# Nanobody mutants against Marinovum glutaredoxin

Target, glutaredoxin from Marinovum (possibly a single domain): MSAPRPPMLIYSRSCRPCLRLARLARALSLGQLELRAAEDLPELPAEWRGQPVLCLPDGRSRIGAEAVIRALPGAVCGALVTRSRGKARHPQT

Starting nanobody (numbered sequentially along the chain): QVKLEESGGGSVQAGGSLRLSCAASGHISKKYTMGWFRQVPGKEREGVARIVTSLNIMWYADSVRDRFTISQDNAKNTVYLQMNSLKLEDTAIYYCTLVQRDPYNPYTLIEVWGQGTQVTVSS

Computed backbone of the complex, before any changes:
């Protein structure tokens, strides 16, 4: 497995509070949280639509408002820690 | 048409492991979701794990989180379900599924189901 990817929050364009939360979470993560609109992801299963989806760096996801709210602070914090460790990494010569 | 070939089911004692495989062939788009549902006779089907293959986004039911791992081999259009620490309640028929957009009607999703494979966990 290559390097872990940034966390991603999938939101619905039709939910203004969801978009506001998504933008706040991305800002708190210093831009490390990726945002994607569900309407742009044709491969999403029907049962995932109409609710937020948080994808963690290991690829696991949380689906639904309650699960996402519970997991989002940890995902933001983890993204900030990963950014700090990536900056401190020494390249090999 | 999409065809799903399932393998890897069988019997195992509690605490053991099994690995399910599902290979997709036929008219497969670049963007699809695969996964497993399971059904105990007399009960409704429940989702077990899904993977959005183009994005490598994975979901697990709470009952299997941290015990089951879904993974993929994109070159072969194949997904795997590694089932560890199996419990009696994991006994069920496991169905591979594939969801993609209909190539001839982009507003329609098509969902393909495999024939199912029995997983039996005994004490």
């Amino acid at each position: 497995m290559s390097a872990p990817r940034p966390p991603m929050l999938i939101y619905s364009r039709s939910c203004r509070p969801c978009l506001r939360l998504a933008r706040l979470a991305r800002a708190l993560s210093l831009g490390q949280l990726e945002l994607r609109a569900a309407e742009d992801l044709p491969e999403l299963p029907a049962e995932w639509r109409g609710q937020p989806v948080l994808c963690l760096p290991d690829g696991r996801s949380r689906i639904g408002a309650e699960a996402v709210i519970r997991a989002l602070p940890g995902a933001v914090c983890g993204a900030l820690v990963t950014r700090s460790r990536g900056k401190a990494r020494h390249p090999q010569t | 048409q999409v065809k799903l070939e399932e393998s890897g089911g069988g019997s195992v004692q509690a605490g053991g492991s099994l690995r399910l495989s599902c290979a997709a062939s036929g008219h497969i788009s670049k963007k699809y979701t695969m996964g497993w549902f399971r059904q105990v006779p007399g009960k409704e089907r429940e989702g077990v794990a899904r993977i959005v293959t183009s994005l490598n986004i994975m979901w697990y039911a709470d009952s299997v989180r941290d015990r089951f791992t879904i993974s993929q081999d994109n070159a072969k259009n194949t997904v795997y379900l590694q089932m560890n620490s199996l419990k009696l309640e994991d006994t069920a028929i496991y169905y591979c599924t594939l969801v993609q957009r209909d190539p001839y009607n982009p507003y329609t999703l098509i969902e393909v189901w495999g024939q199912g494979t029995q997983v039996t966990v005994s004490s």

All structures and outcomes here are computer predictions; no binding was measured.

## R101L

Arg101, in the binder's CDR3, packs against target Pro42 and lies near the like-charged target Arg49. With leucine here, predicted affinity decreases. Leu101 keeps the Pro42 contact, and binder Arg50 now reaches target Trp48. Removing a possible repulsion might seem useful, so the contacts do not explain the decline.

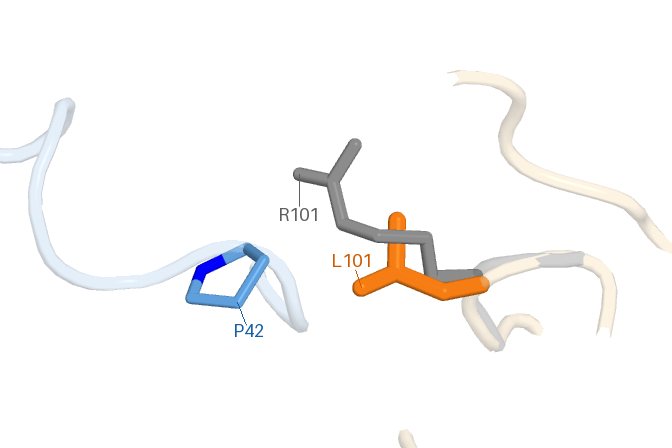
R101L beside target Pro42, with the old side chain gray, the new one orange and target residues blue. Only one of the repeated predictions is pictured each time, with dashes for its possible hydrogen bonds; some don't hold up in repeat predictions, and the text doesn't count them.

## N56D/R101N

Binder Asn56, in CDR2, hydrogen-bonds through its backbone to target Arg5, while Arg101 rests on target Pro42. The mutant is a poorer predicted binder. Asp56 keeps the backbone bond, but Asn101 only grazes Pro42. Lost packing may contribute, though neither mutation is isolated.

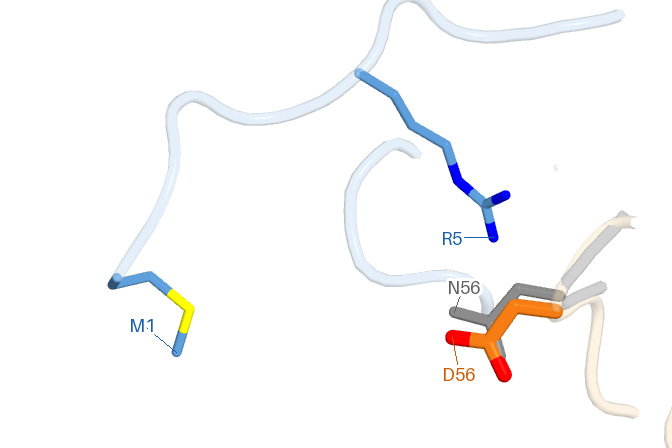
N56D with target Met1 and Arg5.

## K31R

Lys31, in the binder's CDR1, lies against target Glu43. Arginine is predicted to be harmless, with no clear gain. Arg31 forms a salt bridge with Glu43, packs on target Pro42 and hydrogen-bonds to the backbone of target Asp40. The cost of desolvating and ordering a flexible side chain may offset these additions.

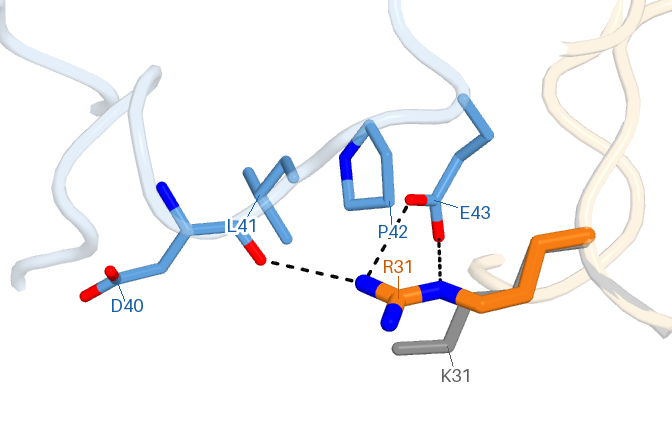
K31R with target Asp40, Leu41, Pro42 and Glu43.

## M58E

Met58, in the binder's CDR2, pairs its backbone with those of target Gly59 and Ser61 and packs against Gly59. Glutamate is expected to hurt. The mutant has no reliable docked position, so the reason is uncertain, but a negative charge may be unwelcome near target Asp58.

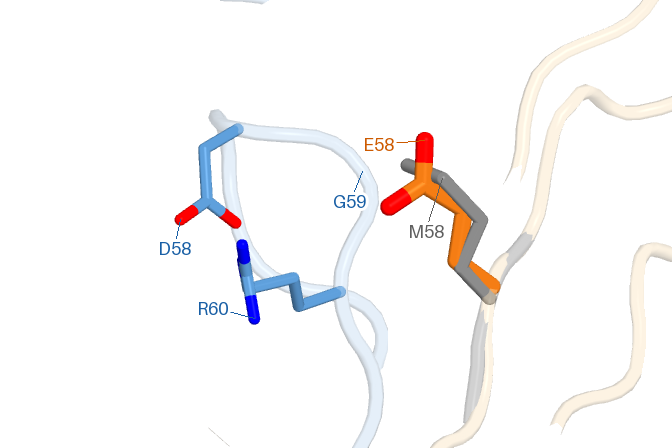
M58E with target Asp58, Gly59 and Arg60.

## S54R/L109Y

Binder Ser54, in CDR2, hydrogen-bonds to target Glu43, and Leu109, in CDR3, brushes target Pro42 and Leu44. Predicted affinity increases, and this mutant becomes the running best.

Arg54 forms a salt bridge with Glu43, despite approaching the positive target Arg36. Tyr109 hydrogen-bonds to target Arg49 and the Pro42 backbone, and binder Lys31 gains packing on Pro42. Both new side chains plausibly suit the polar groups along this loop, but their contributions cannot be separated.

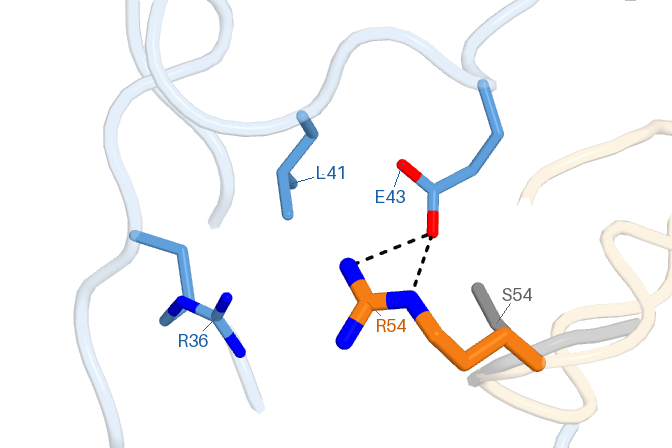
S54R with target Arg36, Leu41 and Glu43.

## I57V

Ile57, in the binder's CDR2, sits against a hydrophobic patch formed by target Met8, Trp48 and Cys55. The predicted effect of valine is negative. Val57 retains Trp48 and Cys55 but no longer reaches Met8. One carbon smaller, it probably fills the patch less snugly.

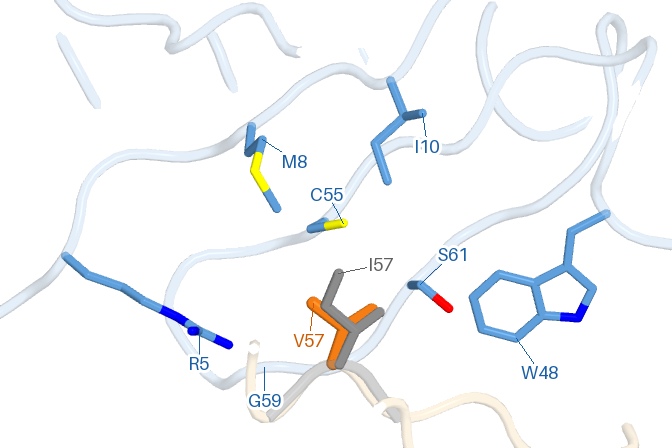
I57V with target Arg5, Met8, Ile10, Trp48, Cys55, Gly59 and Ser61.

## L55I

Binder Leu55, in CDR2, packs against target Leu41 and makes a backbone hydrogen bond to target Arg5. Its isomer isoleucine gives a poorer predicted binder. Both interactions survive, and binder Arg50 adds packing on target Trp48, so the contacts offer no explanation. Branching closer to the backbone may suit this loop less well.

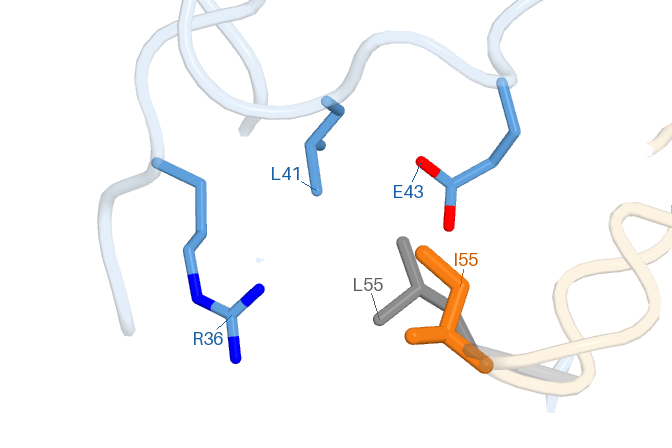
L55I with target Arg36, Leu41 and Glu43.

## Y107G

Tyr107, in the binder's CDR3, has no lasting contact with the target. Replacing it with glycine leaves predicted affinity about the same. Gly107 is also out of contact, suggesting that the ring contributes little. The running best keeps tyrosine.

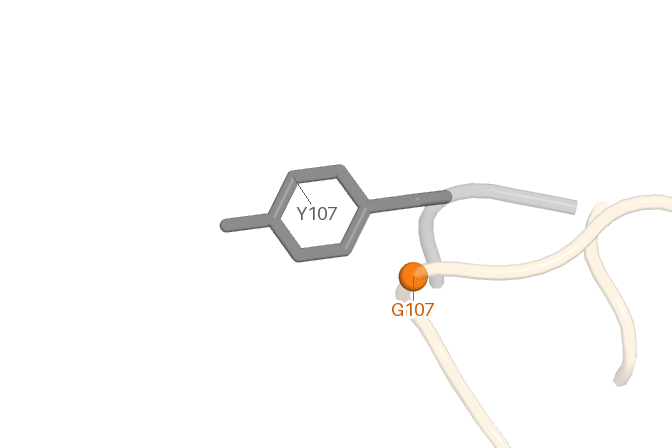
Y107G, with no target residue near enough to draw.

## Y32R/V52I

Binder Tyr32, in CDR1, skims target Glu43, while Val52, in CDR2, packs against Glu43 and target Trp48. Together, the mutations are predicted to be harmful.

Arg32 still only skims Glu43, and Ile52 extends its packing to target Leu44 and Pro45. Despite some gains elsewhere, binder Leu55 loses target Leu41, Ile57 loses Trp48, and Arg65 loses a backbone hydrogen bond to target Arg60. The extra bulk at 52 may displace its neighbors, though Arg32 could also be responsible.

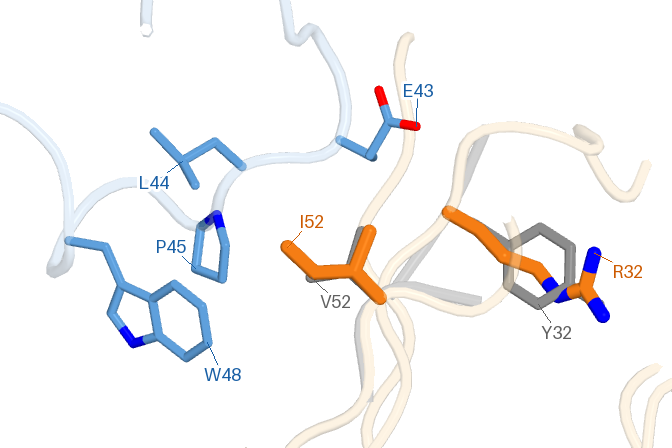
V52I and Y32R with target Glu43, Leu44, Pro45 and Trp48.

## K31R on S54R/L109Y

In the running best, binder Lys31 packs against target Pro42 and Glu43. The predicted effect of arginine is again neutral. Arg31 keeps this packing and adds a salt bridge to Glu43, which may be worth little with Arg54 already paired there. Lysine stays.

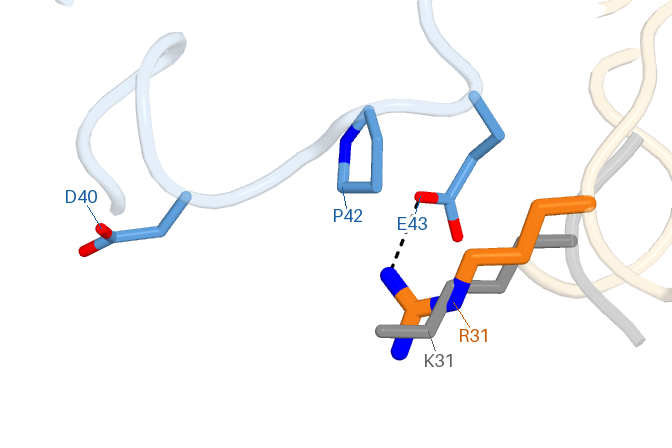
K31R with target Asp40, Pro42 and Glu43.

## V52I/M58Y

Binder Val52 touches target Glu43 and Trp48, and Met58 lies along target Gly59 and Ser61. This pair of mutations is expected to hurt.

Ile52 keeps valine's partners. Tyr58 preserves the backbone pairing, spreads onto target Met1, Asp58 and Arg60, and hydrogen-bonds to the Asp58 backbone. However, binder Leu55 loses target Leu41, and binder Tyr60 and Arg65 lose their packing and hydrogen bond, respectively, to Arg60. Either larger side chain may gain local contact at its neighbors' expense.

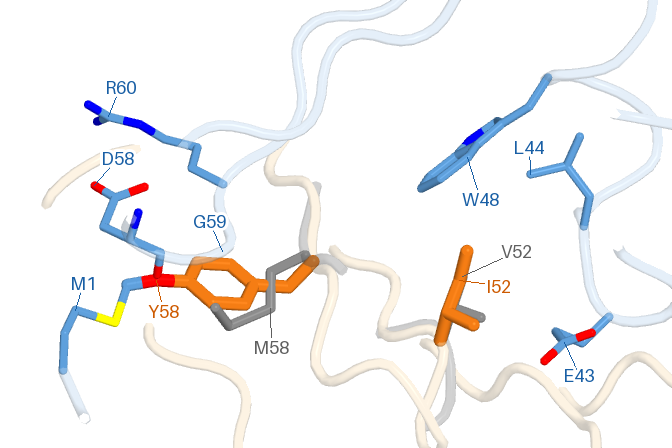
M58Y and V52I with target Met1, Glu43, Leu44, Trp48, Asp58, Gly59 and Arg60.

## I57Y

Binder Ile57 occupies the patch of target Met8, Trp48 and Cys55. With tyrosine, predicted affinity decreases sharply. No dependable binding arrangement emerges. A rigid ring tipped with a hydroxyl is probably a poor match for this small nonpolar site.

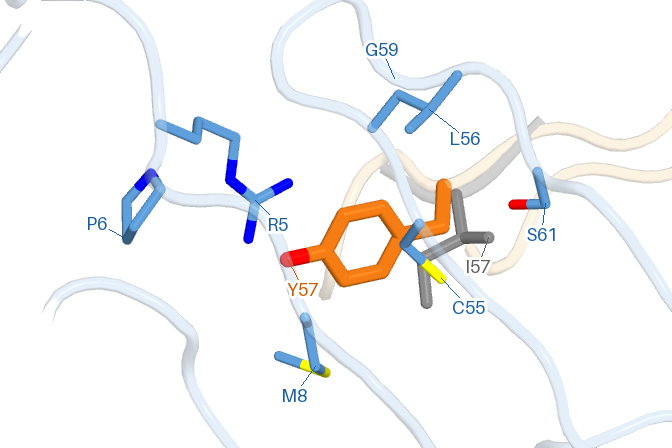
I57Y with target Arg5, Pro6, Met8, Cys55, Leu56, Gly59 and Ser61.

## I57W

Tryptophan now replaces binder Ile57 against the same target residues, Met8, Trp48 and Cys55. The predicted effect is negative. Trp57 keeps Met8 and Cys55 and reaches target Ile10 and Leu41, but leaves Trp48. Binder Leu55 loses Leu41, and Arg65 loses its bond to target Arg60. Since both smaller and larger residues fare worse, shape seems to matter more than hydrophobic area.

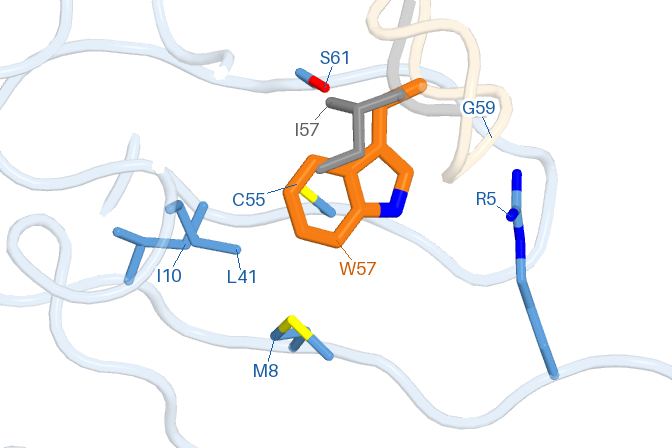
I57W with target Arg5, Met8, Ile10, Leu41, Cys55, Gly59 and Ser61.

## K31N/T33D

Binder Lys31 rests on target Pro42 and Glu43. Its CDR1 neighbor Thr33 hydrogen-bonds to the Glu43 backbone and packs against target Pro45. The mutant is a much poorer predicted binder.

Asn31 keeps only Glu43, while Asp33 loses the hydrogen bond and hardly meets Pro45. Binder Tyr109 also loses its bond to Pro42. Aspartate normally cannot donate a side-chain hydrogen bond, and the pair makes CDR1 more negative beside Glu43. Either effect could contribute.

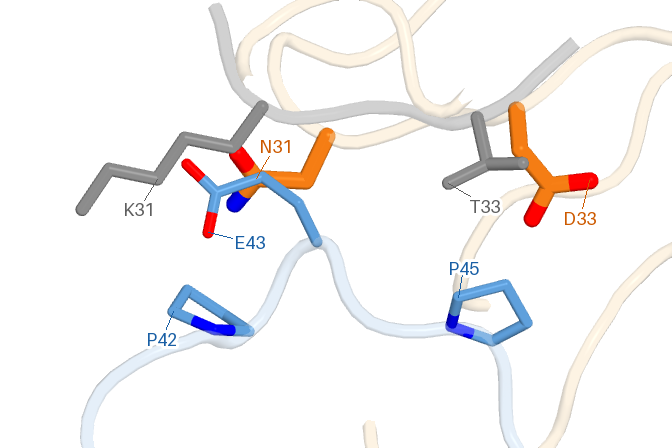
K31N and T33D with target Pro42, Glu43 and Pro45.

## L55R/N56R

Binder Leu55 and Asn56 hold target Arg5 through backbone hydrogen bonds, and Leu55 also touches target Leu41. Arginine at both positions is expected to hurt badly. The nanobody docks differently, and neither arginine finds a stable partner. Repulsion from Arg5 and the loss of leucine's packing are plausible causes.

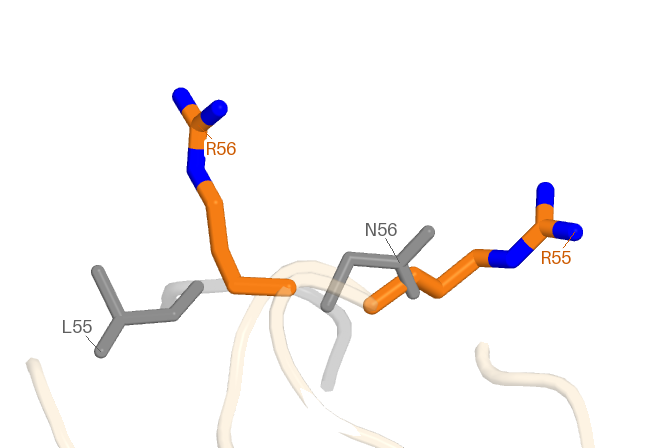
L55R and N56R, with the previous binder overlaid on the new pose and no target residue near enough to draw.

## T33L/I57P

Binder Thr33 engages the target's Glu43 backbone and Pro45, while Ile57 covers target Met8, Trp48 and Cys55. These mutations are predicted to be very harmful. The mutant cannot be placed on the target with confidence. Leucine lacks a side-chain donor, and proline may distort CDR2 beside the backbone pairing at Met58, so either could be the cause.

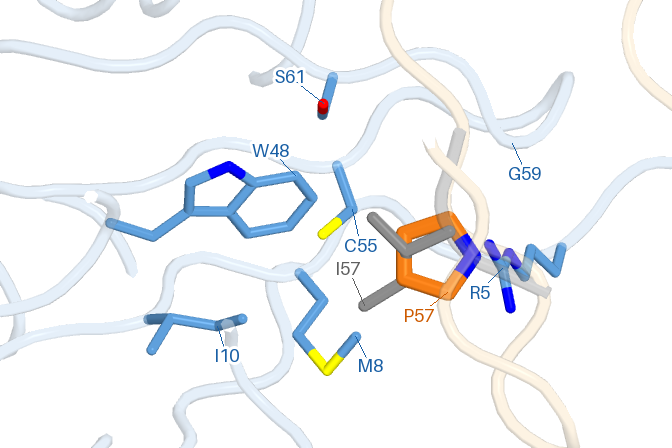
I57P, overlaid on the earlier design's pose, with target Arg5, Met8, Ile10, Trp48, Cys55, Gly59 and Ser61.

## T33N

Binder Thr33, which hydrogen-bonds to the backbone of target Glu43 and packs on target Pro45, changes alone here. The mutant is a better predicted binder and becomes the running best.

Asn33 keeps both interactions. Binder Val52 gains Pro45, while Ile57 slips away from target Met8, suggesting that this contact is not essential. The contacts do not clearly explain the gain, but a neutral amide may donate to the backbone with better geometry than threonine's hydroxyl.

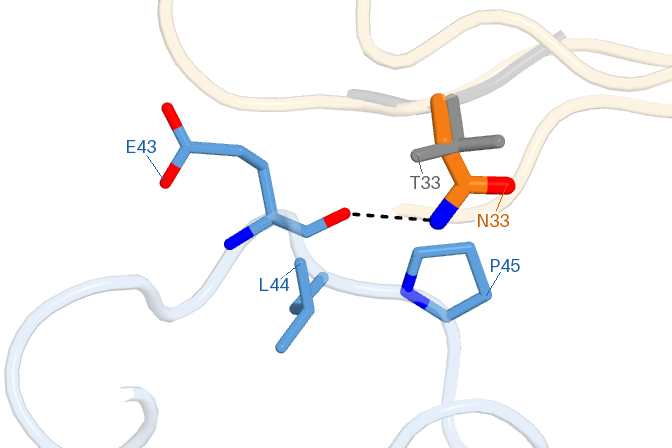
T33N with target Glu43, Leu44 and Pro45.

## N56S

Binder Asn56 meets target Arg5 through a backbone hydrogen bond. Serine is predicted to be harmless but no improvement, so asparagine stays. Ser56 keeps the bond, and binder Asp66 forms a salt bridge with target Arg60. A main-chain interaction can presumably tolerate this swap between small neutral residues.

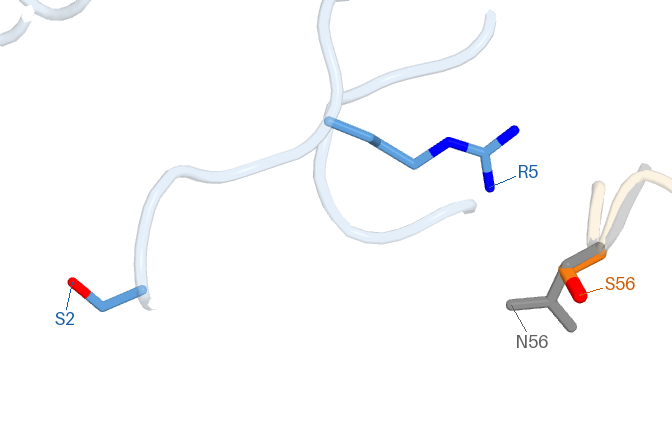
N56S with target Ser2 and Arg5.

## Y107G/T108G

Neither Tyr107 nor Thr108, in the binder's CDR3, touches the target consistently. With both changed to glycine, predicted affinity is essentially unchanged. The glycines also stay clear of the target, so this stretch appears to lie outside the interface. The mutations are not carried forward.

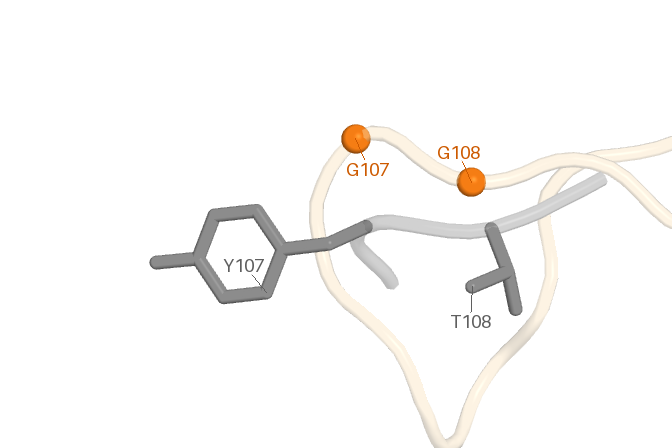
Y107G and T108G, with no target residue near enough to draw.

## T33N/S54R/L109Y

This is the best design overall. It is a far better predicted binder than the starting nanobody, although confidence in its modelled interface is only moderate.

Final sequence: QVKLEESGGGSVQAGGSLRLSCAASGHISKKYNMGWFRQVPGKEREGVARIVTRLNIMWYADSVRDRFTISQDNAKNTVYLQMNSLKLEDTAIYYCTLVQRDPYNPYTYIEVWGQGTQVTVSS

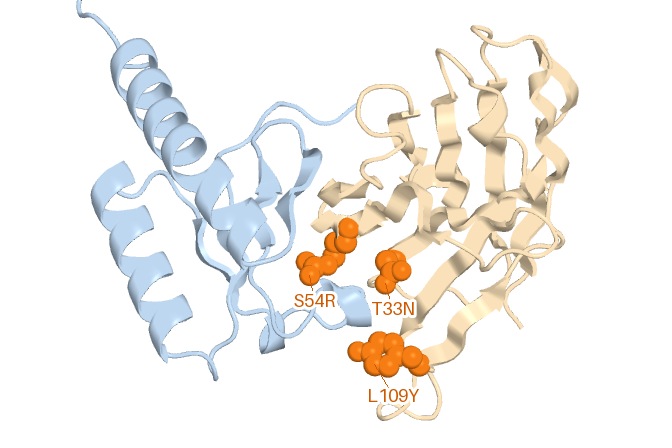
The final complex, with the target pale blue, the binder pale orange and the side chains that differ from the start as orange spheres.

## What the predictions favor

CDR2 carries most of the modelled interface. The predictions favor a compact aliphatic residue at binder position 57, with isoleucine the best tried against target Trp48 and Cys55. They also favor keeping Leu55 on target Leu41, Val52 on target Pro45 and Trp48, and Met58 pairing its backbone with target Gly59 and Ser61. Position 56 accepts asparagine or serine. Binder Trp59 packs on target Trp48 and Ile63, and Arg50 pairs with target Glu47, though neither was varied.

Along the target's Pro42 to Pro45 loop, the predictions favor hydrogen-bond donors and positive charge: neutral Asn33 for the Glu43 backbone, lysine or arginine at 31, and Arg54 with Tyr109, a pair supported only in combination. Arg101 is best retained, while the side chains at 107 and 108 appear dispensable.

The changes to avoid are smaller or aromatic residues at 57, isoleucine at 55 and glutamate at 58. Mutants that add bulk at 52, bring arginines toward target Arg5, put proline at 57 or remove the donor at 33 also fare poorly, although each of those changes came with another. Extra contacts alone do not reliably raise predicted affinity, especially when neighboring contacts are lost.